Editing a nanobody against a ribonuclease R winged-helix domain-containing protein

The target is a ribonuclease R winged-helix domain-containing protein from Paraburkholderia.

Target sequence: MKRDQDLLWGILAVLEASEKGDENDDSIAAALGKTHPDVSFEAIRHHLLLLDDRGLAVQHGAGNWRITDIGHNAVASNPAHVTHMHTRLNQ

Starting nanobody, numbered sequentially along the chain: QVQLQESGGGLVQAGGSLRLSCVASGRSISNDVMVWFRQAPGKERKFVAAILKTATRYAESVKGRFTISRDNAKNTVHLQMNSLKPEDTAVYYCHSVDLATWRDYWGKGTQVTVSS

Folding the sequences together gives this model.
Amino acid sequence: MKRDQDLLWGILAVLEASEKGDENDDSIAAALGKTHPDVSFEAIRHHLLLLDDRGLAVQHGAGNWRITDIGHNAVASNPAHVTHMHTRLNQ
Amino acid sequence: QVQLQESGGGLVQAGGSLRLSCVASGRSISNDVMVWFRQAPGKERKFVAAILKTATRYAESVKGRFTISRDNAKNTVHLQMNSLKPEDTAVYYCHSVDLATWRDYWGKGTQVTVSS
Repeated sequence: MKRDQDLLWGILAVLEASEKGDENDDSIAAALGKTHPDVSFEAIRHHLLLLDDRGLAVQHGAGNWRITDIGHNAVASNPAHVTHMHTRLNQ
Repeated sequence: QVQLQESGGGLVQAGGSLRLSCVASGRSISNDVMVWFRQAPGKERKFVAAILKTATRYAESVKGRFTISRDNAKNTVHLQMNSLKPEDTAVYYCHSVDLATWRDYWGKGTQVTVSS
């Protein structure tokens, strides 16, 4: 599965915007449909696993995902990549 | 040319300690996510610990025993491994993620063997 940088940042933006911890696969896919309308669920899951491998996200229960402190620091250190995604997600 | 070189592996008795180092050359790792993975024979490579700036994350199996740290002046990341168990036996790999490009860099690994 090919790595998509915008999808990695998009997933982190969705998880960071979650008000109370966990975000399930369906909610992540729905939010990303606004910015990545052609992206498959399989691609989203693959990129979630890439984030997990790097400690930026963690799976909490079946199909539920949460951003980690490392993930929050990545977003905070790269605001230009994430500000664009937050703007599109709020539309 | 970006290279990651691990060192500090070896044979140690259960209950003992080792300190792994990973020195990077060819680019600064100060803004990378630095990760340690390990791979036991016949098993998948597994996450051990990660650091970005001051934030750290540990696999549950190593919490309280292992400590990841970084020395940006030496372009180096460390893994202090205490209270080692035979199940910690693996090749340990250093991994960096460049967040500007999401490029991955991998070390060649260092063997850690914990005898009972």

All structures and binding effects described here are predicted rather than measured.

Does Leu52Val/Ala100His make this nanobody a better binder? Its Leu52, in CDR2, lies against target Ile70, Asn73 and Ala74, with a backbone hydrogen bond to Asn73, while Ala100 in CDR3 grazes target Gln5 and His81. No, it is predicted to be a worse one, and the starting design remains the baseline. The variant has no reliable placement on the target, and either edit could be responsible.

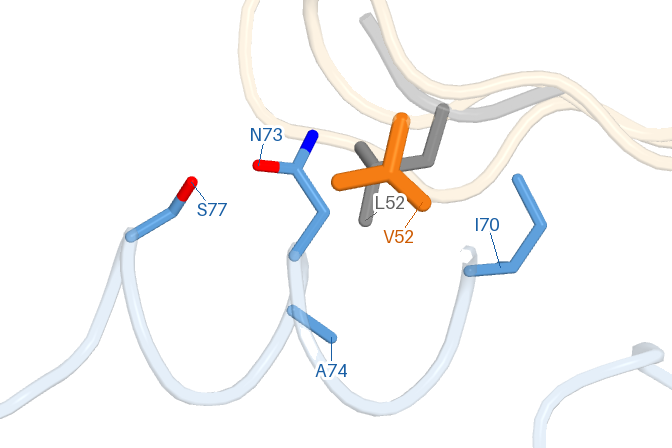
Leu52Val, with the old side chain gray, the new one orange, and target Ile70, Asn73, Ala74 and Ser77 blue. The close-ups each come from a single predicted structure, whose polar contacts are dashed; the text goes by what most predictions agree on, which may be fewer bonds.

Is Ala50Met/Leu52Ile worth making in CDR2, where Ala50 brushes target Arg54 and Ile70, and Leu52 rests on the helix carrying Ile70? Probably not; binding is predicted to fall sharply. The new contacts are uncertain, but methionine may crowd the interface, or isoleucine, branched near the backbone, may fit poorly.

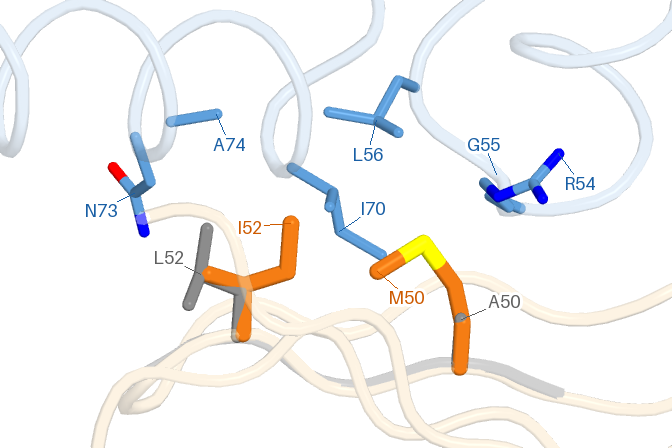
Ala50Met/Leu52Ile laid onto the baseline pose, near target Arg54, Ile70 and Asn73.

After Arg57Tyr/Thr101Phe, how well does the nanobody bind? Arg57 in CDR2 lies along target Gly55, Val58 and Thr68, and Thr101 in CDR3 makes a backbone hydrogen bond to target Gln5. Far less well than before, the prediction says. No convincing complex emerges, perhaps because one or both aromatic rings lack room.

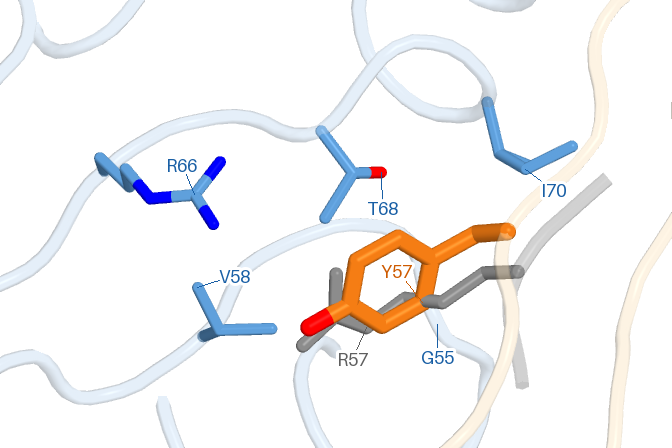
Arg57Tyr beside target Gly55, Val58 and Thr68.

Does Val97Arg/Asp104Val improve the binder? In CDR3, Val97 presses against target Arg54, and Asp104 forms salt bridges with target Arg3 and Arg54. No, predicted binding is much worse. There is no dependable pose to inspect, but adding a positive charge and removing a negative one beside two arginines plausibly causes repulsion.

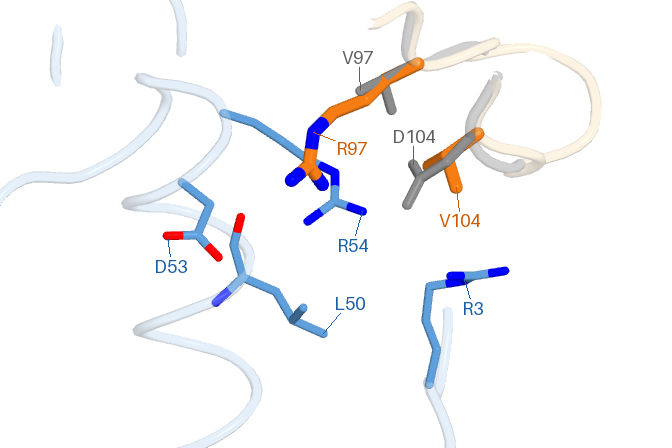
Val97Arg/Asp104Val laid onto the baseline pose, near target Arg3, Asp53 and Arg54.

Is Arg57His worthwhile, given the arginine's contacts with target Gly55, Val58 and Thr68? Not for binding; little change is expected, and the baseline stays. His57 keeps Gly55 and Thr68 but loses Val58, while binder Ala55 picks up target Asn73. Arginine's full reach therefore seems dispensable.

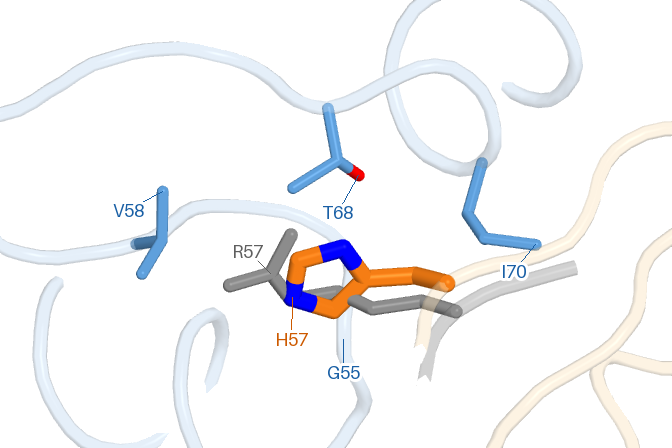
Arg57His beside target Gly55, Val58, Thr68 and Ile70.

How does binding fare after Thr56Ser/Asp104Asn? Thr56 in CDR2 only skims target Ile70, whereas binder Asp104 pairs with target Arg3 and Arg54. It is predicted to stay about the same, so neither edit is kept. Ser56 still skims Ile70, and Asn104 trades the salt bridges for a hydrogen bond to Arg54, suggesting that a neutral polar partner can suffice.

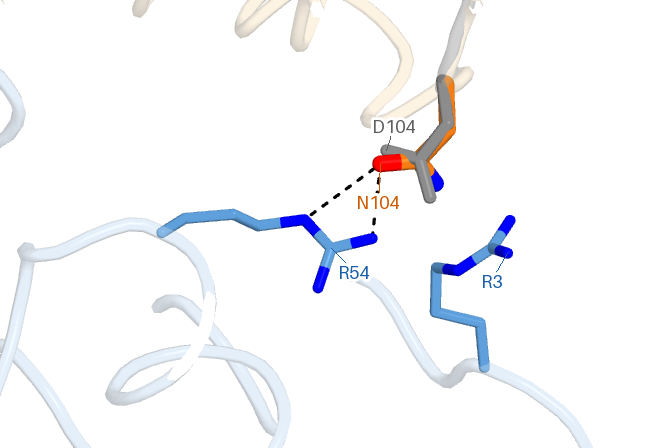
Asp104Asn with target Arg3 and Arg54.

Does Ala55Val/Trp102Phe make a better binder? Ala55 in CDR2 touches target Asp69 and Ile70. Trp102 in CDR3 nestles among target Gln5, Leu8, Trp9, Leu12, Leu51 and Leu56, with a backbone hydrogen bond to Arg3. No, a worse one is predicted. Its position on the target is unclear, though the smaller ring may underfill that largely hydrophobic pocket.

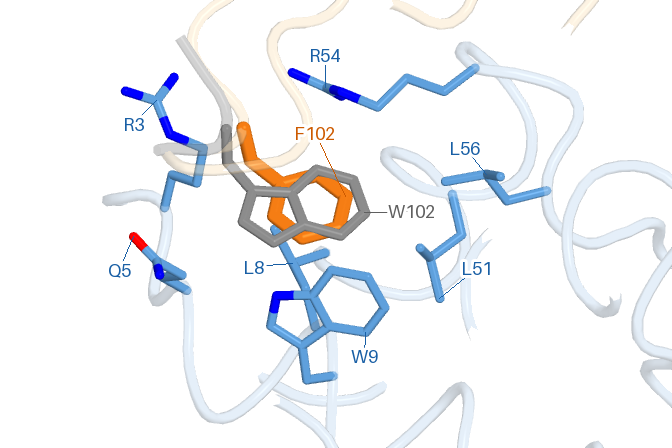
Trp102Phe among target Leu8, Trp9, Leu51 and Leu56.

Is it worth trying Leu52Val/Trp102Phe, which shrinks the side chains meeting the target's Ile70 helix and Trp9 pocket? Probably not; a large loss of binding is predicted. The new contacts cannot be trusted, but the pair may loosen both patches at once.

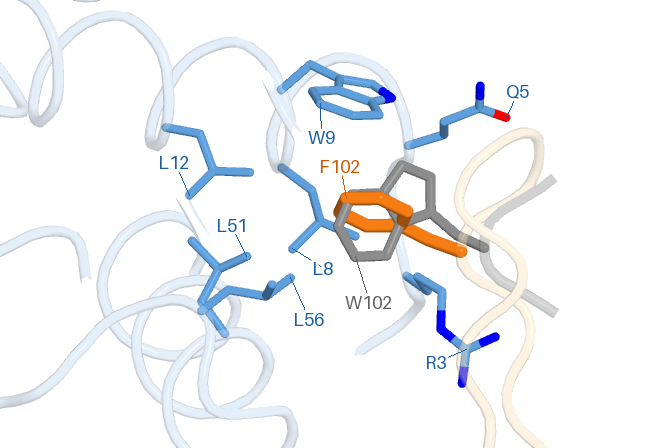
Trp102Phe with target Leu8, Trp9, Leu12 and Leu51.

After Leu52Trp alone, which enlarges the side chain facing target Ile70, Asn73 and Ala74, how well does the nanobody bind? Less well than before, by prediction. It finds no clear binding position, and the broad, rigid ring may be too bulky for this helix surface.

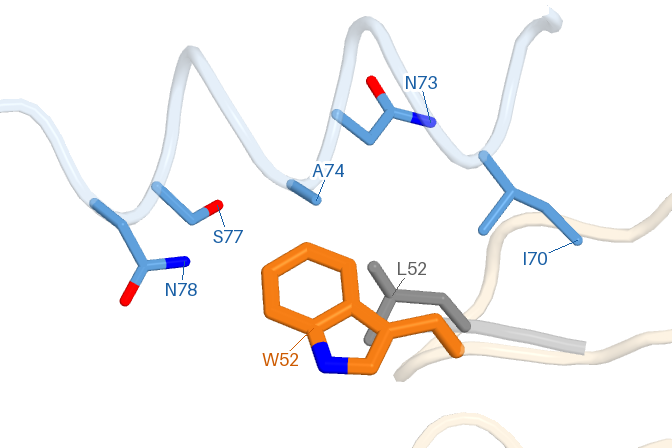
Leu52Trp beside target Ile70, Asn73, Ala74 and Ser77.

Does Leu99Arg/Trp102Leu improve the binder? In CDR3, Leu99 contacts target Ala74, and Trp102 fills the pocket around target Leu8 and Trp9. No, it is predicted to be far worse. With no credible pose, a charge on a nonpolar patch and an underfilled pocket both remain possible causes.

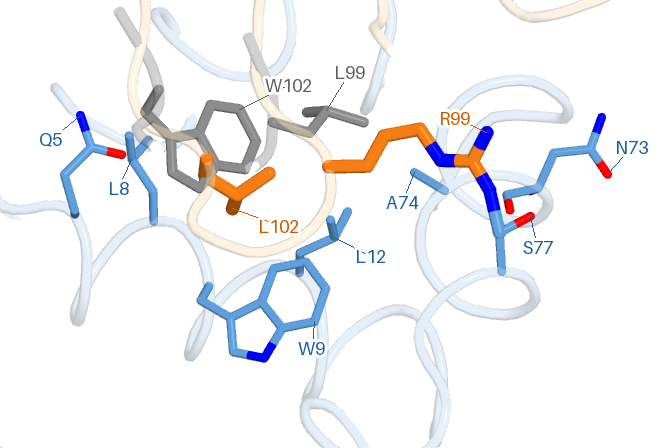
Leu99Arg/Trp102Leu near target Leu8, Trp9 and Ala74.

Is Leu52Met/Arg103Asp worth making? Binder Leu52 meets target Ile70, Asn73 and Ala74, while Arg103 in CDR3 has no lasting target contact. Probably, yes. A gain in binding is predicted, and this becomes the baseline. Met52 retains leucine's contacts and backbone hydrogen bond, Asp103 stays off the target, and binder Val33 gains target Leu56. Flexible, unbranched methionine may fit the helix better, or the charge reversal may suit the target's arginines; the trial cannot separate the two.

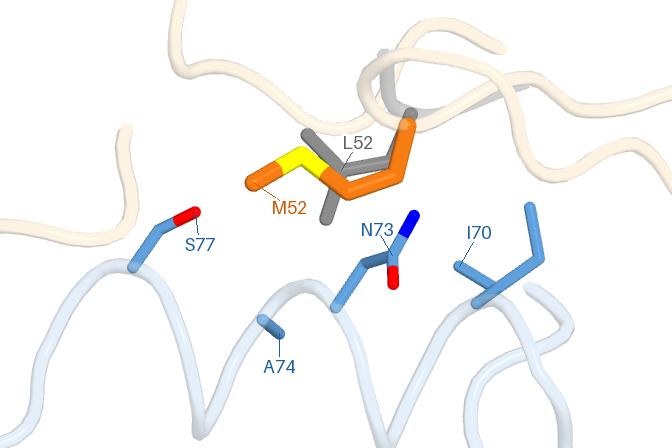
Leu52Met beside target Ile70, Asn73, Ala74 and Ser77.

After Leu99Arg alone, replacing a leucine that now touches target Trp9 as well as Ala74, how well does the nanobody bind? Much less well, according to the prediction. No reliable arrangement appears, and a long, charged side chain probably suits these nonpolar neighbours poorly.

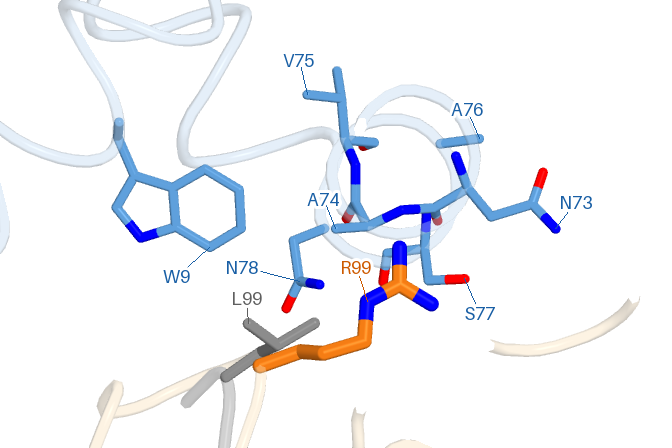
Leu99Arg laid onto the baseline pose, near target Trp9, Ala74 and Asn78.

Does Trp102Phe by itself make a better binder? The baseline's tryptophan contacts target Gln5, Leu8, Trp9, Leu12 and Leu51 and retains its backbone bond to Arg3. No, a far worse one is predicted. Although the new contacts are unresolved, the loss belongs to this edit alone, suggesting that the pocket needs tryptophan's larger double ring.

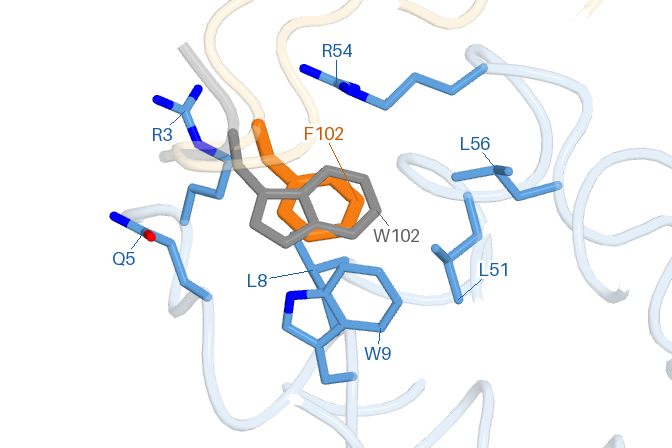
Trp102Phe among target Gln5, Leu8, Trp9 and Leu51.

Is Ala55Val/Leu99Val worthwhile, with the alanine against target Asp69 and Ile70 and the leucine against target Trp9 and Ala74? Probably not; predicted binding drops steeply. Val55 adds target Asn73, but Val99 loses Ala74 and only grazes target Trp9 and Asn78. Binder Phe37 and Ala50 gain target Asp53 and Ile70 respectively, while binder Val33 loses target Leu56 and binder Arg57 loses target Gly55 and Val58. The interface seems to shift, and the added contacts apparently fail to repay the lost ones.

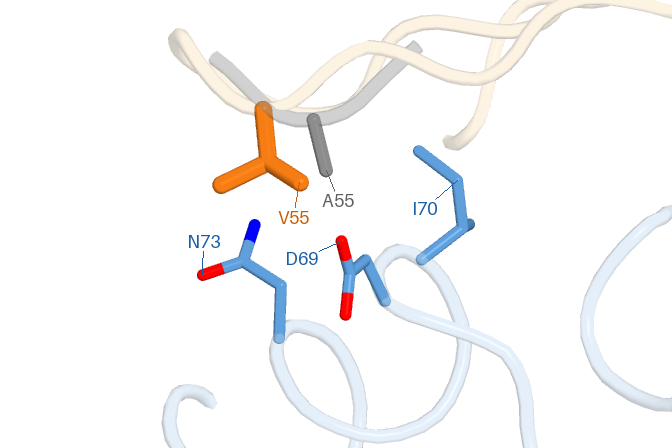
Ala55Val beside target Asp69, Ile70 and Asn73.

How does binding fare after Val33Gln, in CDR1, where valine sits against target Leu56 and Ile70? It is expected to be far weaker. The variant cannot be placed with confidence, but a longer, polar side chain is likely a poor match for two hydrophobic partners.

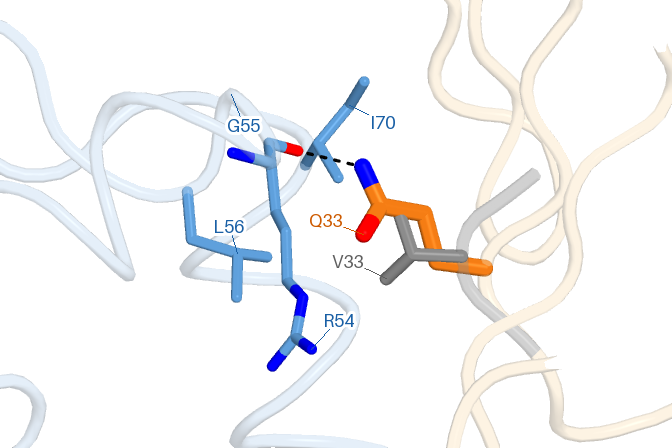
Val33Gln near target Arg54, Gly55, Leu56 and Ile70.

Does Ile51Val/Leu99Tyr improve the binder? Ile51 in CDR2 scarcely reaches target Ile70, and binder Leu99 rests on target Trp9 and Ala74. No, predicted binding is much worse. The pose is in doubt; tyrosine may be too large here, though the edit at 51 could also contribute.

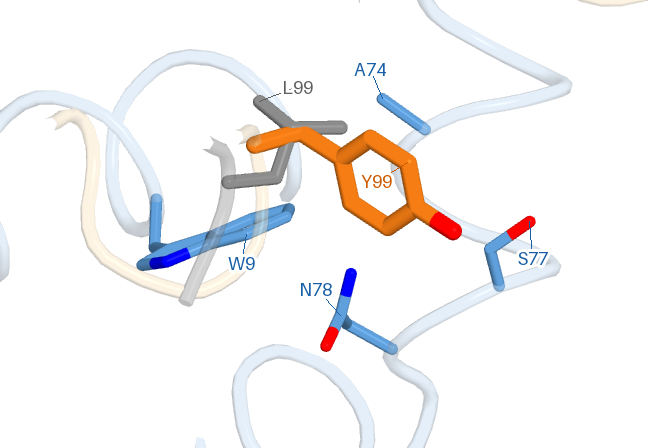
Leu99Tyr beside target Trp9, Ala74, Ser77 and Asn78.

Is Asp98Glu worth making at a CDR3 position with no steady hold on the target? Probably, yes. Binding is predicted to improve, and the edit joins the baseline. Glu98 carries the same charge on a longer side chain and makes no steady contact either, so the contacts do not explain the gain.

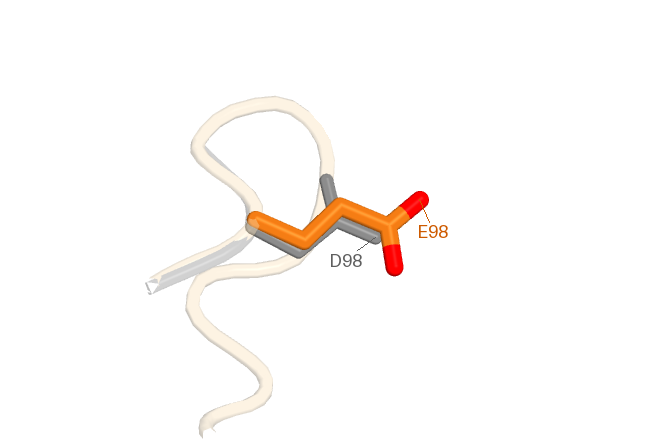
Asp98Glu, with no target residue close enough to be drawn.

After His95Phe/Ala100Pro, how well does the nanobody bind? In CDR3, His95 lies against target Arg54 and hydrogen-bonds to it, while Ala100 brushes target Gln5 and His81. Better than before, the prediction says, and both edits are kept. Phe95 stays against Arg54 without the hydrogen bond. Pro100 settles against target Trp9 and His81 and gains a backbone hydrogen bond to Trp9. Proline may also stiffen the loop in a useful shape, but neither edit can take sole credit.

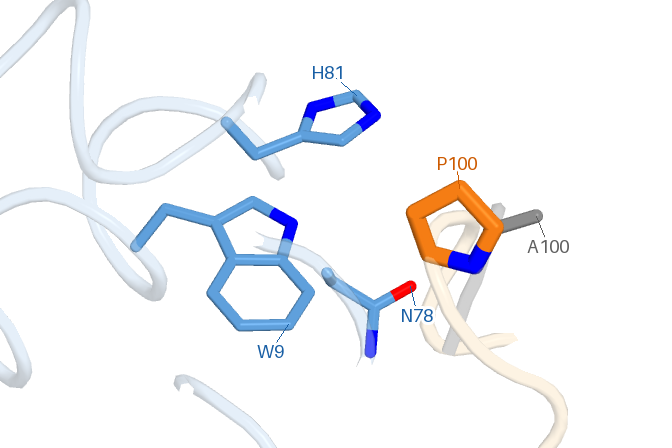
Ala100Pro beside target Trp9, Asn78 and His81.

The best design overall carries Leu52Met/His95Phe/Asp98Glu/Ala100Pro/Arg103Asp. It is predicted to bind far better than the start, with moderate confidence in the modelled interface.

Final sequence: QVQLQESGGGLVQAGGSLRLSCVASGRSISNDVMVWFRQAPGKERKFVAAIMKTATRYAESVKGRFTISRDNAKNTVHLQMNSLKPEDTAVYYCFSVELPTWDDYWGKGTQVTVSS

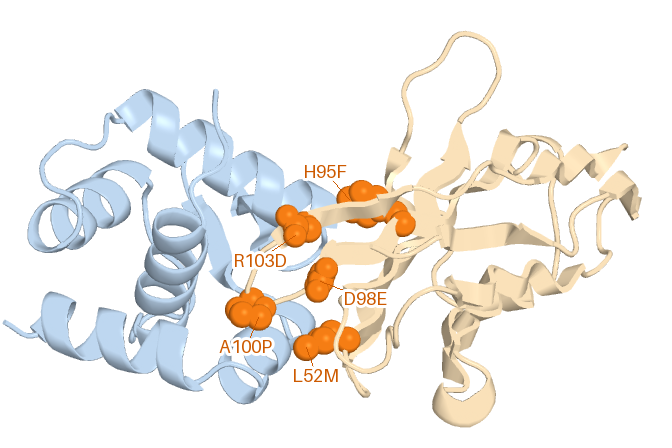
The final complex, with the target pale blue, the binder pale orange and side chains that differ from the start as orange spheres.

Against this target, the predictions favor closely fitted hydrophobic side chains. The clearest cases are binder Trp102 in the pocket around target Leu8 and Trp9, Leu99 against target Trp9 and Ala74, and Val33 against target Leu56 and Ile70. At binder position 52, methionine or leucine suits the target's Ile70 helix. Facing target Arg54, the favored design has Phe95, Val97 and Asp104, with asparagine apparently tolerated at 104. Binder Pro100, introduced with Phe95, adds contact with target Trp9, and position 57 accepts arginine or histidine. Binder Glu98 and Asp103 accompany predicted gains without steady contacts.

The predictions argue against phenylalanine at binder position 102, arginine at 99, glutamine at 33 and tryptophan at 52. Less certainly, because the evidence comes from paired edits, they also discourage valine or isoleucine at 52, valine at 55, resizing Leu99, and making positions 97 and 104 more positive beside the target's arginines.